User: My target is a bacterial DUF433 domain-containing protein, and my binder is an antibody Fv.

Target: MKVLHKTKHPYIVKVEGVCGGKPVVSGTRIPVWIIAGWLKQGYAPEQIKNEIYPTLSLAEIYHALSFYYENQEEIEQDIRYNNPSEEELARRARRWKKLSSLRSIDHEKGLP

Starting design: VH: QITLKESGPTLVKPTQTLTLTCTFSGFELIFLGMMISWIRQPPGKALEWLASIDFNDGKYYNPSLKSRLTVTKDTSKNQVVLTMTNMDPVDTATYYCARFDLSKFDYWGQGTLVTVSS VL: DIQMTQSPSSLSTSVGDRVTITCRASQDIEDELAWYQQKPGKAPKLLIYDADKLQSGVASRFSGSGSGTDFTFTISSLQPEDVATYFCQQSDTWPFTFGQGTKLEIK

This is the structural model for those sequences.
């Protein structure tokens, strides 16, 4: 069992071996710093859920953002280290939107 | 530092199911538009994309092979598994695991040759 | 599916020569094209993405150009280590498709 460290935020944990032990949404490998990165691109929390991370709840996203505002220096340092410039995140959003709009994303498993 | 490695059988009989595992390290699968992909290359032939899987468990299949393919991942182990049913000698190829990042396959495993023969 | 057609299928030239390989897409793919190098028994190596962008760590003698349906890959001065098969790949439309390759040899 991996070592899990809780934070003051119920949905935000640190797990040994996940994202270098950086704060993530519990039960996922999604770090707080990438959610904050999207916010800095001008994405509202509802857009982050609907357009980027549909498997996260709004509650999880808001907790990640709350953690970010409480720990801004730490999370801004994580953003810089992982090199997701505002331009890079915007490029990823545009590219993904194009891929999904050209044809339906096939989420179906293989036939029985 | 970024690595991907394929593992699984190298000899499969016709009609059997192939299962290949990709183990990757040196990055986290967390970026929108980043996927772990399976690509094959028959001897002397062009590469053919088979399937991809993203961090959000989104699965993408080559339509010509979709009924035979299943891709899954284990987020705890940084592993991606490809299953391909009803193997045939024409499926003999080197199977690669590769990282797709927006418009490019920037890191590739060494590949594993799978021979389908009686 | 988008068919990617390369020309020539093979090429033999001398060290120091300029090498040009073309790739034609069966429909407009904008700039969603990458170029790879593959040596015998090895995995492909990415050289160029988005038609004209050099991948990090790749020698500057490699370049790409083009948009739409016609794309060009260039080695400005051929080196002995550049003997390989080169192929293009489009990422504009599902499924992603690859060219058949151009085998490059030294005289």
């Amino acid at each position: 069992m991996k070592v899990l460290h809780k934070t003051k935020h119920p949905y935000i944990v640190k797990v040994e071996g996940v994202c270098g032990g950086k704060p993530v949404v519990s039960g996922t490998r999604i770090p707080v710093w990438i959610i904050a990165g999207w916010l800095k691109q001008g994405y509202a929390p509802e857009q982050i859920k609907n357009e980027i991370y549909p498997t996260l709840s709004l509650a999880e996203i808001y907790h990640a953002l709350s953690f970010y505002y409480e720990n801004q220096e730490e999370i801004e340092q994580d953003i810089r280290y992982n090199n997701p410039s505002e331009e890079e995140l915007a490029r990823r959003a545009r590219r993904w939107k194009k891929l999904s709009s050209l044809r339906s994303i096939d989420h179906e498993k293989g036939l029985p | 530092q970024i690595t991907l490695k394929e593992s699984g059988p190298t000899l499969v009989k016709p009609t059997q199911t192939l299962t290949l595992t990709c183990t990757f390290s040196g990055f986290e699968l967390i970026f929108l538009g980043m996927m772990i992909s399976w690509i094959r290359q028959p001897p002397g032939k062009a590469l053919e994309w088979l399937a991809s899987i993203d961090f959000n468990d989104g699965k993408y299949y080559n339509p010509s092979l979709k009924s035979r393919l299943t891709v899954t991942k284990d987020t705890s182990k940084n592993q991606v598994v490809l299953t391909m049913t009803n193997m045939d000698p024409v499926d003999t190829a080197t199977y690669y695991c590769a990282r797709f990042d927006l418009s490019k396959f920037d890191y590739w495993g060494q590949g594993t040759l799978v021979t389908v023969s009686s | 599916d988008i068919q990617m057609t390369q020309s020539p299928s093979s090429l033999s030239t001398s060290v120091g020569d300029r090498v040009t390989i073309t790739c034609r897409a069966s429909q407009d793919i904008e700039d969603e094209l990458a170029w790879y190098q593959q040596k015998p028994g090895k995995a492909p190596k990415l050289l160029i993405y988005d038609a004209d962008k050099l991948q990090s760590g790749v020698a500057s003698r490699f370049s790409g150009s083009g948009s739409g349906t016609d794309f060009t890959f260039t080695i400005s001065s051929l080196q002995p280590e550049d003997v390989a098969t080169y192929f293009c790949q489009q990422s504009d439309t599902w499924p992603f498709t690859f060219g058949q390759g151009t085998k490059l040899e030294i005289k």

Where on the target does the antibody sit?

Advisor: The modelled site includes a helical stretch rich in basic residues, with R92, R95 and K98 alongside the hydrophobic W96 and L99. It extends across W33, I34 and I52 to loops carrying C19, R29, P31 and Y53. Nothing here is measured: every structure and every effect on binding is a computed prediction. Residues are numbered sequentially along each chain, not by an antibody scheme.

User: Is the light-chain S91E variant a stronger binder than the starting design?

Advisor: No, it is predicted to bind about as well. The serine hydrogen-bonds to target R95 through both backbone and side chain, whereas glutamate forms a salt bridge with it. One polar attraction seems to substitute for another, and the starting design remains the current lead.

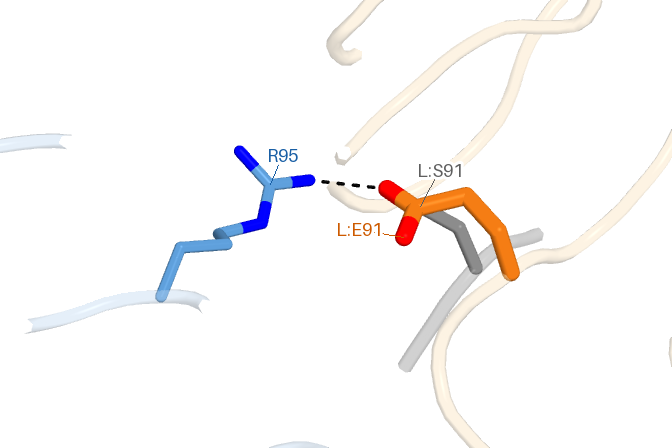
Light-chain S91E beside target R95, with the old side chain in gray, the new one in orange and the target in blue. The close-ups each come from a single predicted structure, whose polar contacts are dashed; some don't hold up in repeat predictions, and the text doesn't count them.

User: Does light-chain W94L gain or lose affinity compared with the current lead?

Advisor: Neither; predicted affinity is conserved. In CDR-L3, tryptophan rests against target L99, while leucine meets L102 instead, apparently an even trade of hydrophobic contact. The tryptophan stays.

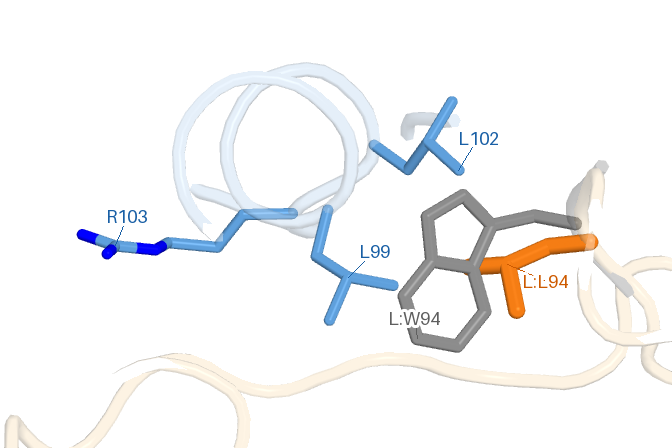
Light-chain W94L with target L99, L102 and R103.

User: Is heavy-chain F31Q a tighter or a looser binder?

Advisor: Tighter, by prediction, and it becomes the current lead. The CDR-H1 phenylalanine lies against target W33, I34 and R92, and glutamine keeps only R92. The contacts do not explain the gain, though the bulky ring may fit awkwardly here.

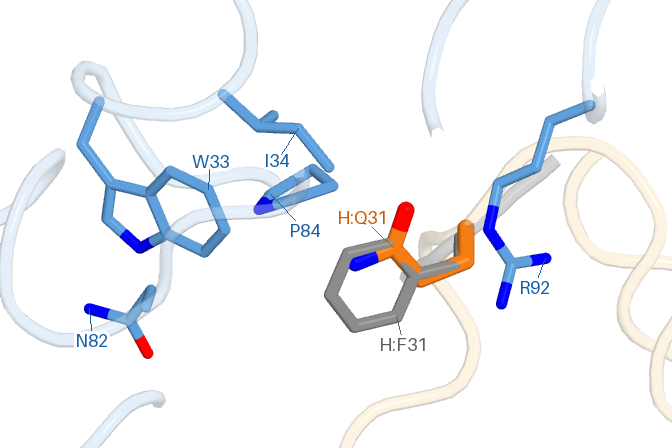
Heavy-chain F31Q with target W33, I34, N82, P84 and R92.

User: Does heavy-chain F55R bind more tightly than the current lead?

Advisor: No, modelled binding is weaker. The CDR-H2 phenylalanine touches target Y53 and W96. Arginine keeps Y53 and hydrogen-bonds to the backbone of target I52, but leaves W96, while heavy-chain L32 loses its own contact with I52. The new bond may not repay the lost packing.

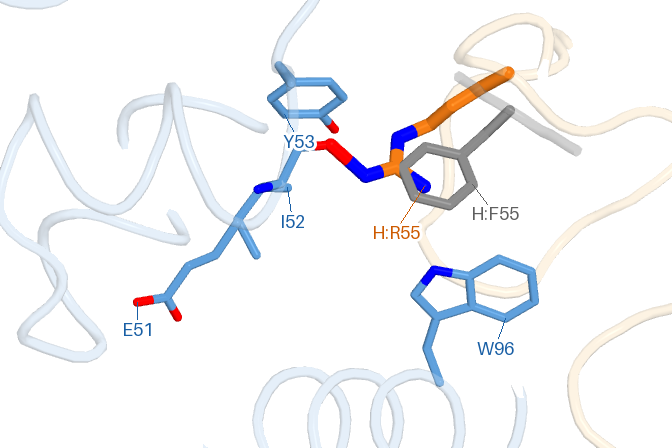
Heavy-chain F55R with target E51, I52, Y53 and W96.

User: In which direction does heavy-chain F100W shift affinity?

Advisor: Neither; affinity is expected to be unchanged. This CDR-H3 phenylalanine only grazes target R95 and L99, and tryptophan merely brushes L99. The larger ring finds no substantial contact and is not carried forward.

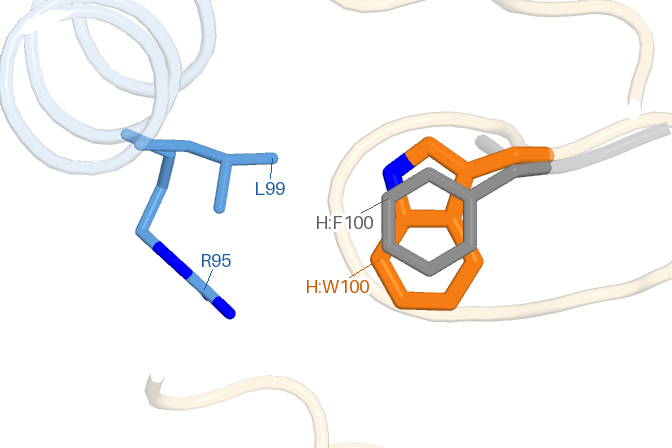
Heavy-chain F100W with target R95 and L99.

User: Is the heavy-chain F55E variant a stronger binder?

Advisor: No, it is predicted to be weaker. Glutamate holds on to target Y53 but loses W96, and neighbouring heavy-chain N56 moves its hydrogen bond from the target's I52 backbone to T55. Since both charges fare poorly at position 55, losing the aromatic ring is a likelier cause than the sign of the charge.

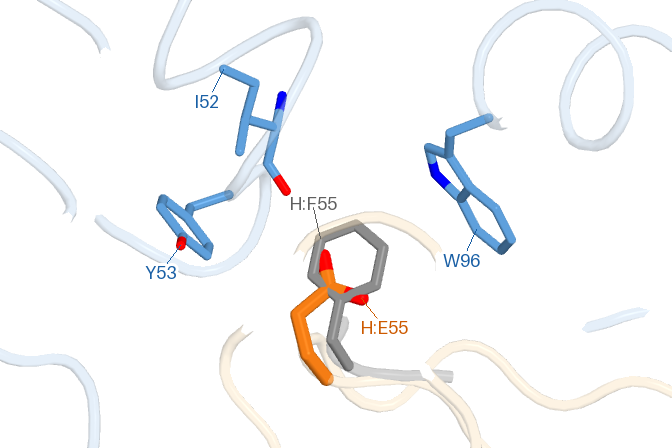
Heavy-chain F55E with target I52, Y53 and W96.

User: Does light-chain T93I gain or lose affinity?

Advisor: Neither; computed affinity holds steady, so the current lead stands. Threonine only skims target L102, and isoleucine has no lasting contact with the target. This CDR-L3 side chain appears to contribute little in either form.

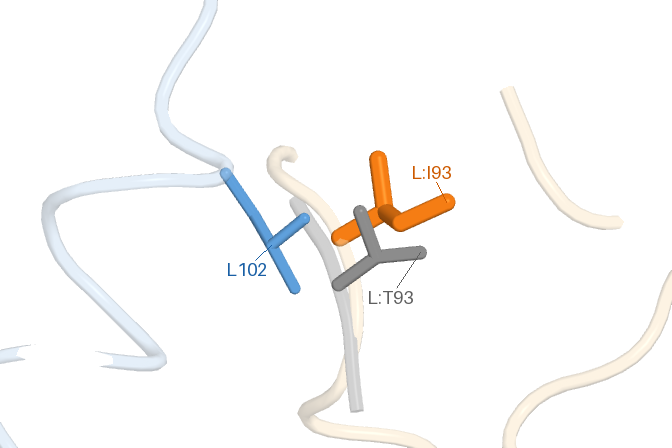
Light-chain T93I with target L102.

User: Relative to the current lead, is heavy-chain I30M tighter or looser?

Advisor: Looser, according to the prediction. Isoleucine nestles against target P31 and I34. Methionine keeps P31 and the backbone hydrogen bond to target Y53, but exchanges I34 for W33. A compact, branched side chain may fit this patch better than a long, flexible one.

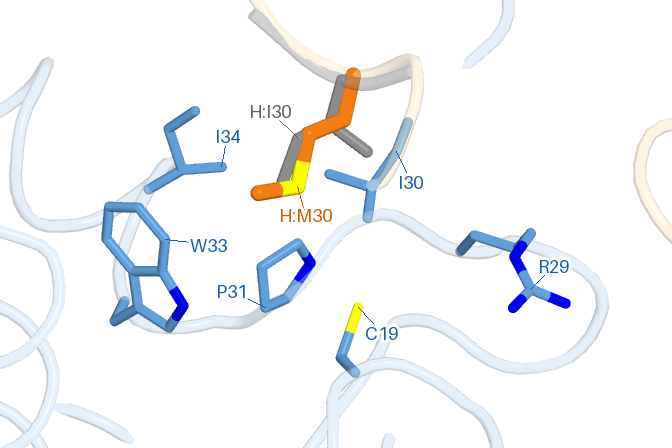
Heavy-chain I30M with target residues including P31, W33 and I34.

User: Does heavy-chain Y61T bind more tightly?

Advisor: No, predicted binding is essentially unchanged, and the mutation is left out. The tyrosine makes no consistent target contact, and threonine only just reaches target H107, which suggests a peripheral position.

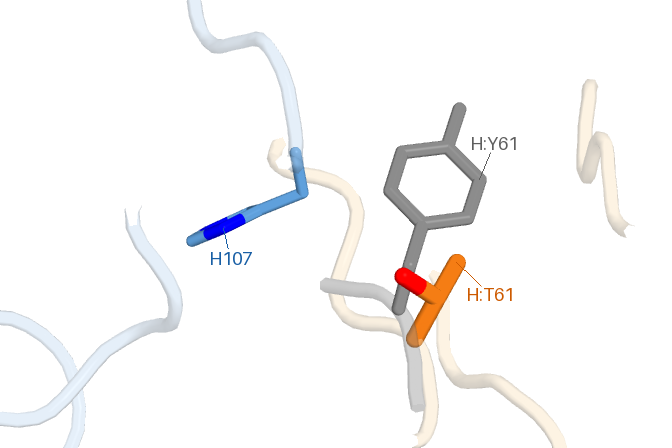
Heavy-chain Y61T with target H107.

User: Which way does heavy-chain G33L move affinity?

Advisor: Upward; affinity is predicted to rise, and this variant becomes the current lead, with F31Q retained. Glycine, having no side chain, scarcely reaches target R92 and W96. Leucine settles against target R95, W96 and L99. It probably fills vacant space along the helix and buries hydrophobic surface, outweighing losses such as the contact between heavy-chain L32 and target A93.

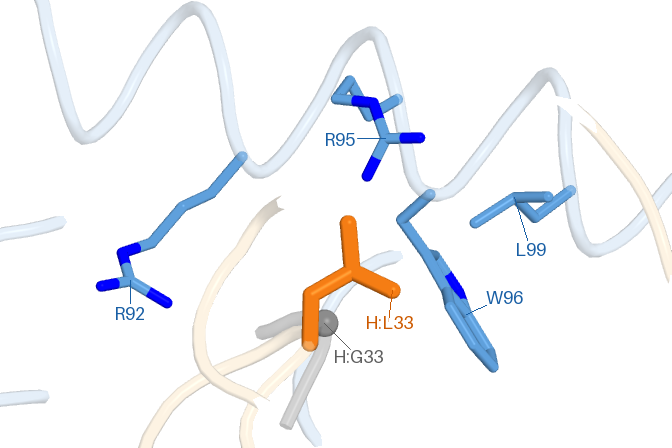
Heavy-chain G33L with target R92, R95, W96 and L99.

User: Is the heavy-chain Q31E variant a stronger binder?

Advisor: No, it is modelled as a weaker one. Glutamine lies against target R92, but glutamate moves over to C19, P31 and W33, hydrogen-bonding to the last. Heavy-chain I30 then loses its contacts with target P31 and I34 and its backbone hydrogen bond to Y53. The charge seems to rearrange CDR-H1 at a cost the new contacts do not cover.

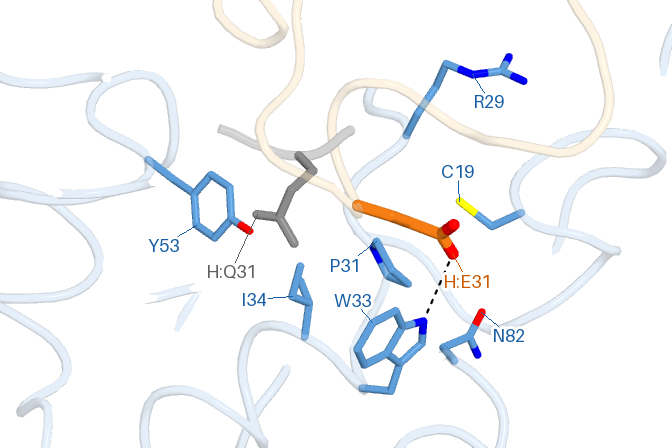
Heavy-chain Q31E with target residues including C19, P31, W33, I34 and Y53.

User: Does heavy-chain D101L gain or lose affinity?

Advisor: It loses a great deal of predicted affinity. The CDR-H3 aspartate forms a salt bridge with target R92, which leucine hardly touches. Heavy-chain Q31 picks up a hydrogen bond to that arginine, but this apparently cannot replace the charge pairing.

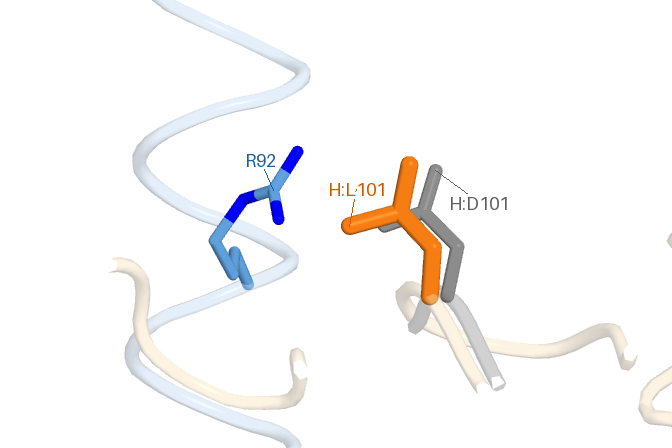
Heavy-chain D101L with target R92.

User: Is heavy-chain L102R tighter or looser than the current lead?

Advisor: It is expected to be looser. Leucine lies along target E88, R91 and R92, and its backbone hydrogen-bonds to R95. Arginine keeps the packing and adds a salt bridge to E88, but loses that hydrogen bond and puts positive charge near R91 and R92. Repulsion plausibly outweighs the added attraction.

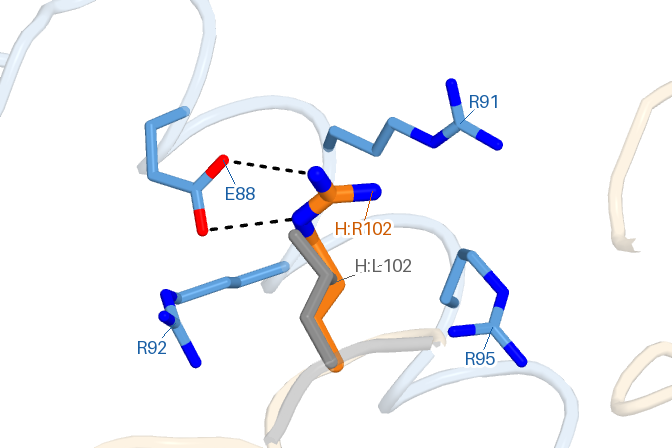
Heavy-chain L102R with target E88, R91, R92 and R95.

User: Does heavy-chain I30W bind more tightly?

Advisor: No, predicted binding is far weaker. In the current lead, isoleucine contacts target R29, P31, W33 and I34. Tryptophan swaps R29 for C19 and forfeits the backbone hydrogen bond to target Y53. Its bulk may displace the loop; together with the methionine result, this suggests that shape matters here as well as hydrophobicity.

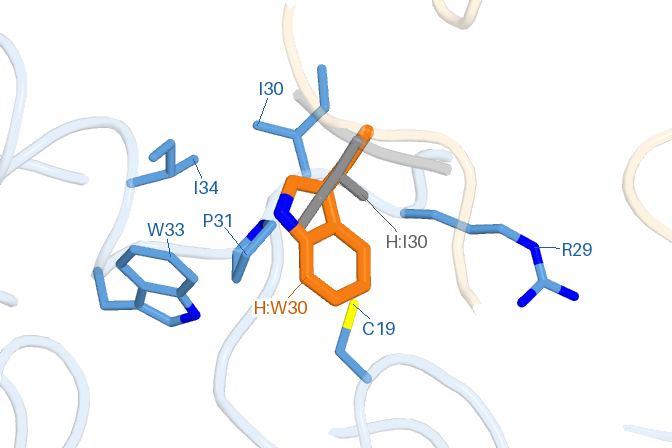
Heavy-chain I30W with target residues including C19, R29, P31, W33 and I34.

User: In which direction does heavy-chain S103K shift affinity?

Advisor: Downward; predicted affinity drops sharply. The small CDR-H3 serine sits at the edge of contact with target R91 and R95, while lysine brings a positive charge close to R95. Repulsion is the likely cause, though heavy-chain contacts with target K109 also disappear.

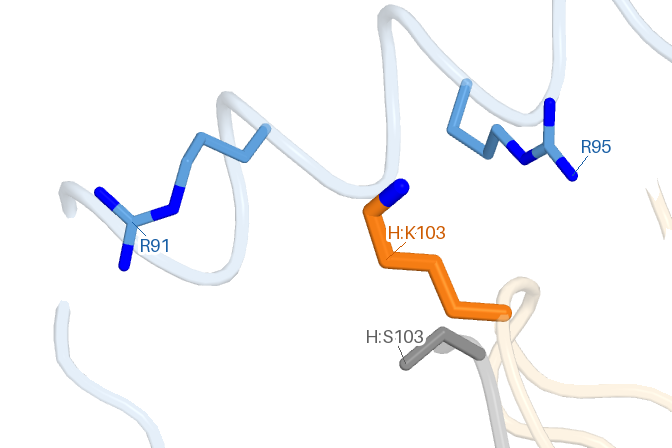
Heavy-chain S103K with target R91 and R95.

User: Is the heavy-chain D101Q variant a stronger binder?

Advisor: No, it is predicted to be weaker. The salt bridge with target R92 becomes a hydrogen bond from a neutral side chain. The loss is smaller than with leucine, suggesting that a polar partner supplies part of what the negative charge provides.

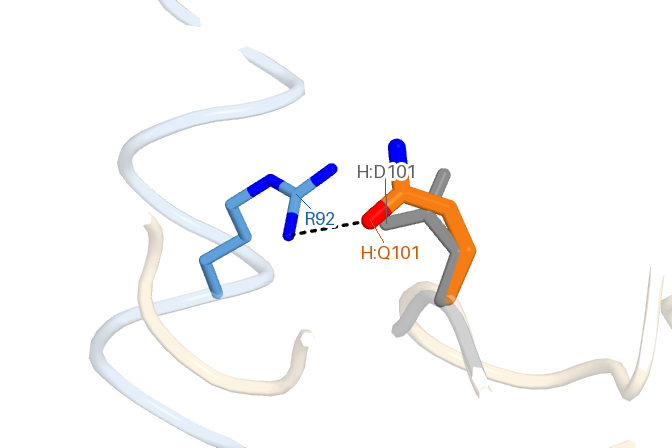
Heavy-chain D101Q with target R92.

User: Does heavy-chain F55H gain or lose affinity?

Advisor: It gains predicted affinity and joins F31Q and G33L in the current lead. In the design it replaces, phenylalanine contacts only target Y53. Histidine touches both Y53 and W96 and hydrogen-bonds to the backbone of target I52. Arginine makes that bond too, so the advantage probably comes from combining it with a compact aromatic ring.

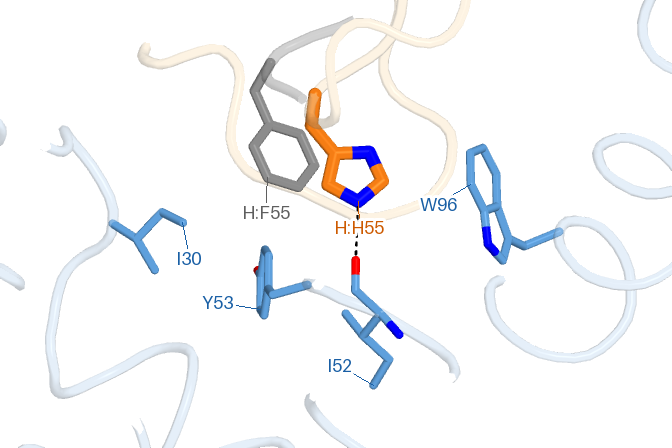
Heavy-chain F55H with target I30, I52, Y53 and W96.

User: Is heavy-chain E28Y a tighter or a looser binder?

Advisor: Far looser, by prediction. The CDR-H1 glutamate forms a salt bridge with target R29 and hydrogen-bonds to the backbone of C19. Tyrosine bonds to the target backbone at G17 and C19 and rests against R29, but cannot pair with its charge. That salt bridge appears to matter more than the added contacts.

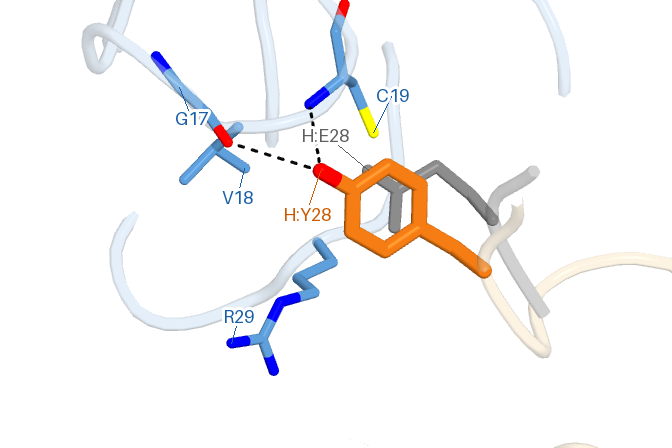
Heavy-chain E28Y with target G17, V18, C19 and R29.

User: Which design comes out best overall?

Advisor: The heavy-chain F31Q+G33L+F55H variant, with the light chain unchanged. It is predicted to bind far better than the starting design, and its interface is modelled with confidence.

Final design: VH: QITLKESGPTLVKPTQTLTLTCTFSGFELIQLLMMISWIRQPPGKALEWLASIDHNDGKYYNPSLKSRLTVTKDTSKNQVVLTMTNMDPVDTATYYCARFDLSKFDYWGQGTLVTVSS VL: DIQMTQSPSSLSTSVGDRVTITCRASQDIEDELAWYQQKPGKAPKLLIYDADKLQSGVASRFSGSGSGTDFTFTISSLQPEDVATYFCQQSDTWPFTFGQGTKLEIK

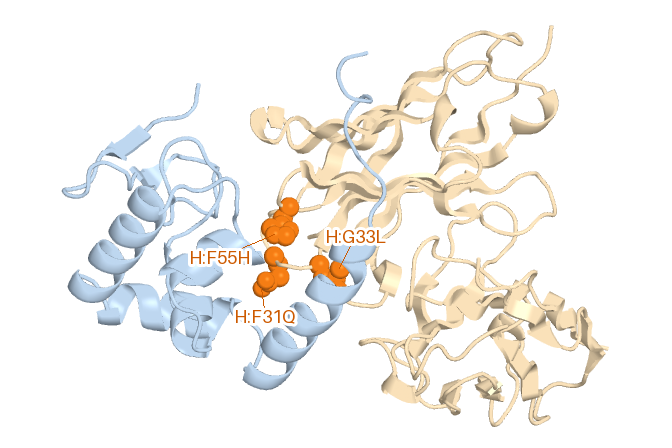
The whole final complex, with the target in pale blue, the binder in pale orange and the side chains that differ from the start as orange spheres.

User: What does this target want from a binder?

Advisor: The predictions favor acidic side chains facing its arginines, above all heavy-chain E28 at target R29 and heavy-chain D101 at target R92. Light-chain E32, D50 and D92 also pair with the target's basic patch of R91, R95 and K98, though no variant tests them.

They also favor closely fitted aliphatic residues in CDR-H1: heavy-chain I30 against target P31 and I34, and heavy-chain L33 against target R95, W96 and L99. The untested heavy-chain L32 sits among target W38, I52 and W96. Neutral glutamine does best of the residues tried at heavy-chain position 31, and a small ring that can hydrogen-bond does best at position 55.

The predictions argue against removing those heavy-chain acids, adding positive charge at heavy-chain 102 or 103, putting a longer or bulkier residue at 30, or placing glutamate at 31 or either charge at 55. The mutations tried at light-chain 91, 93 and 94 and at heavy-chain 61 and 100 make little predicted difference.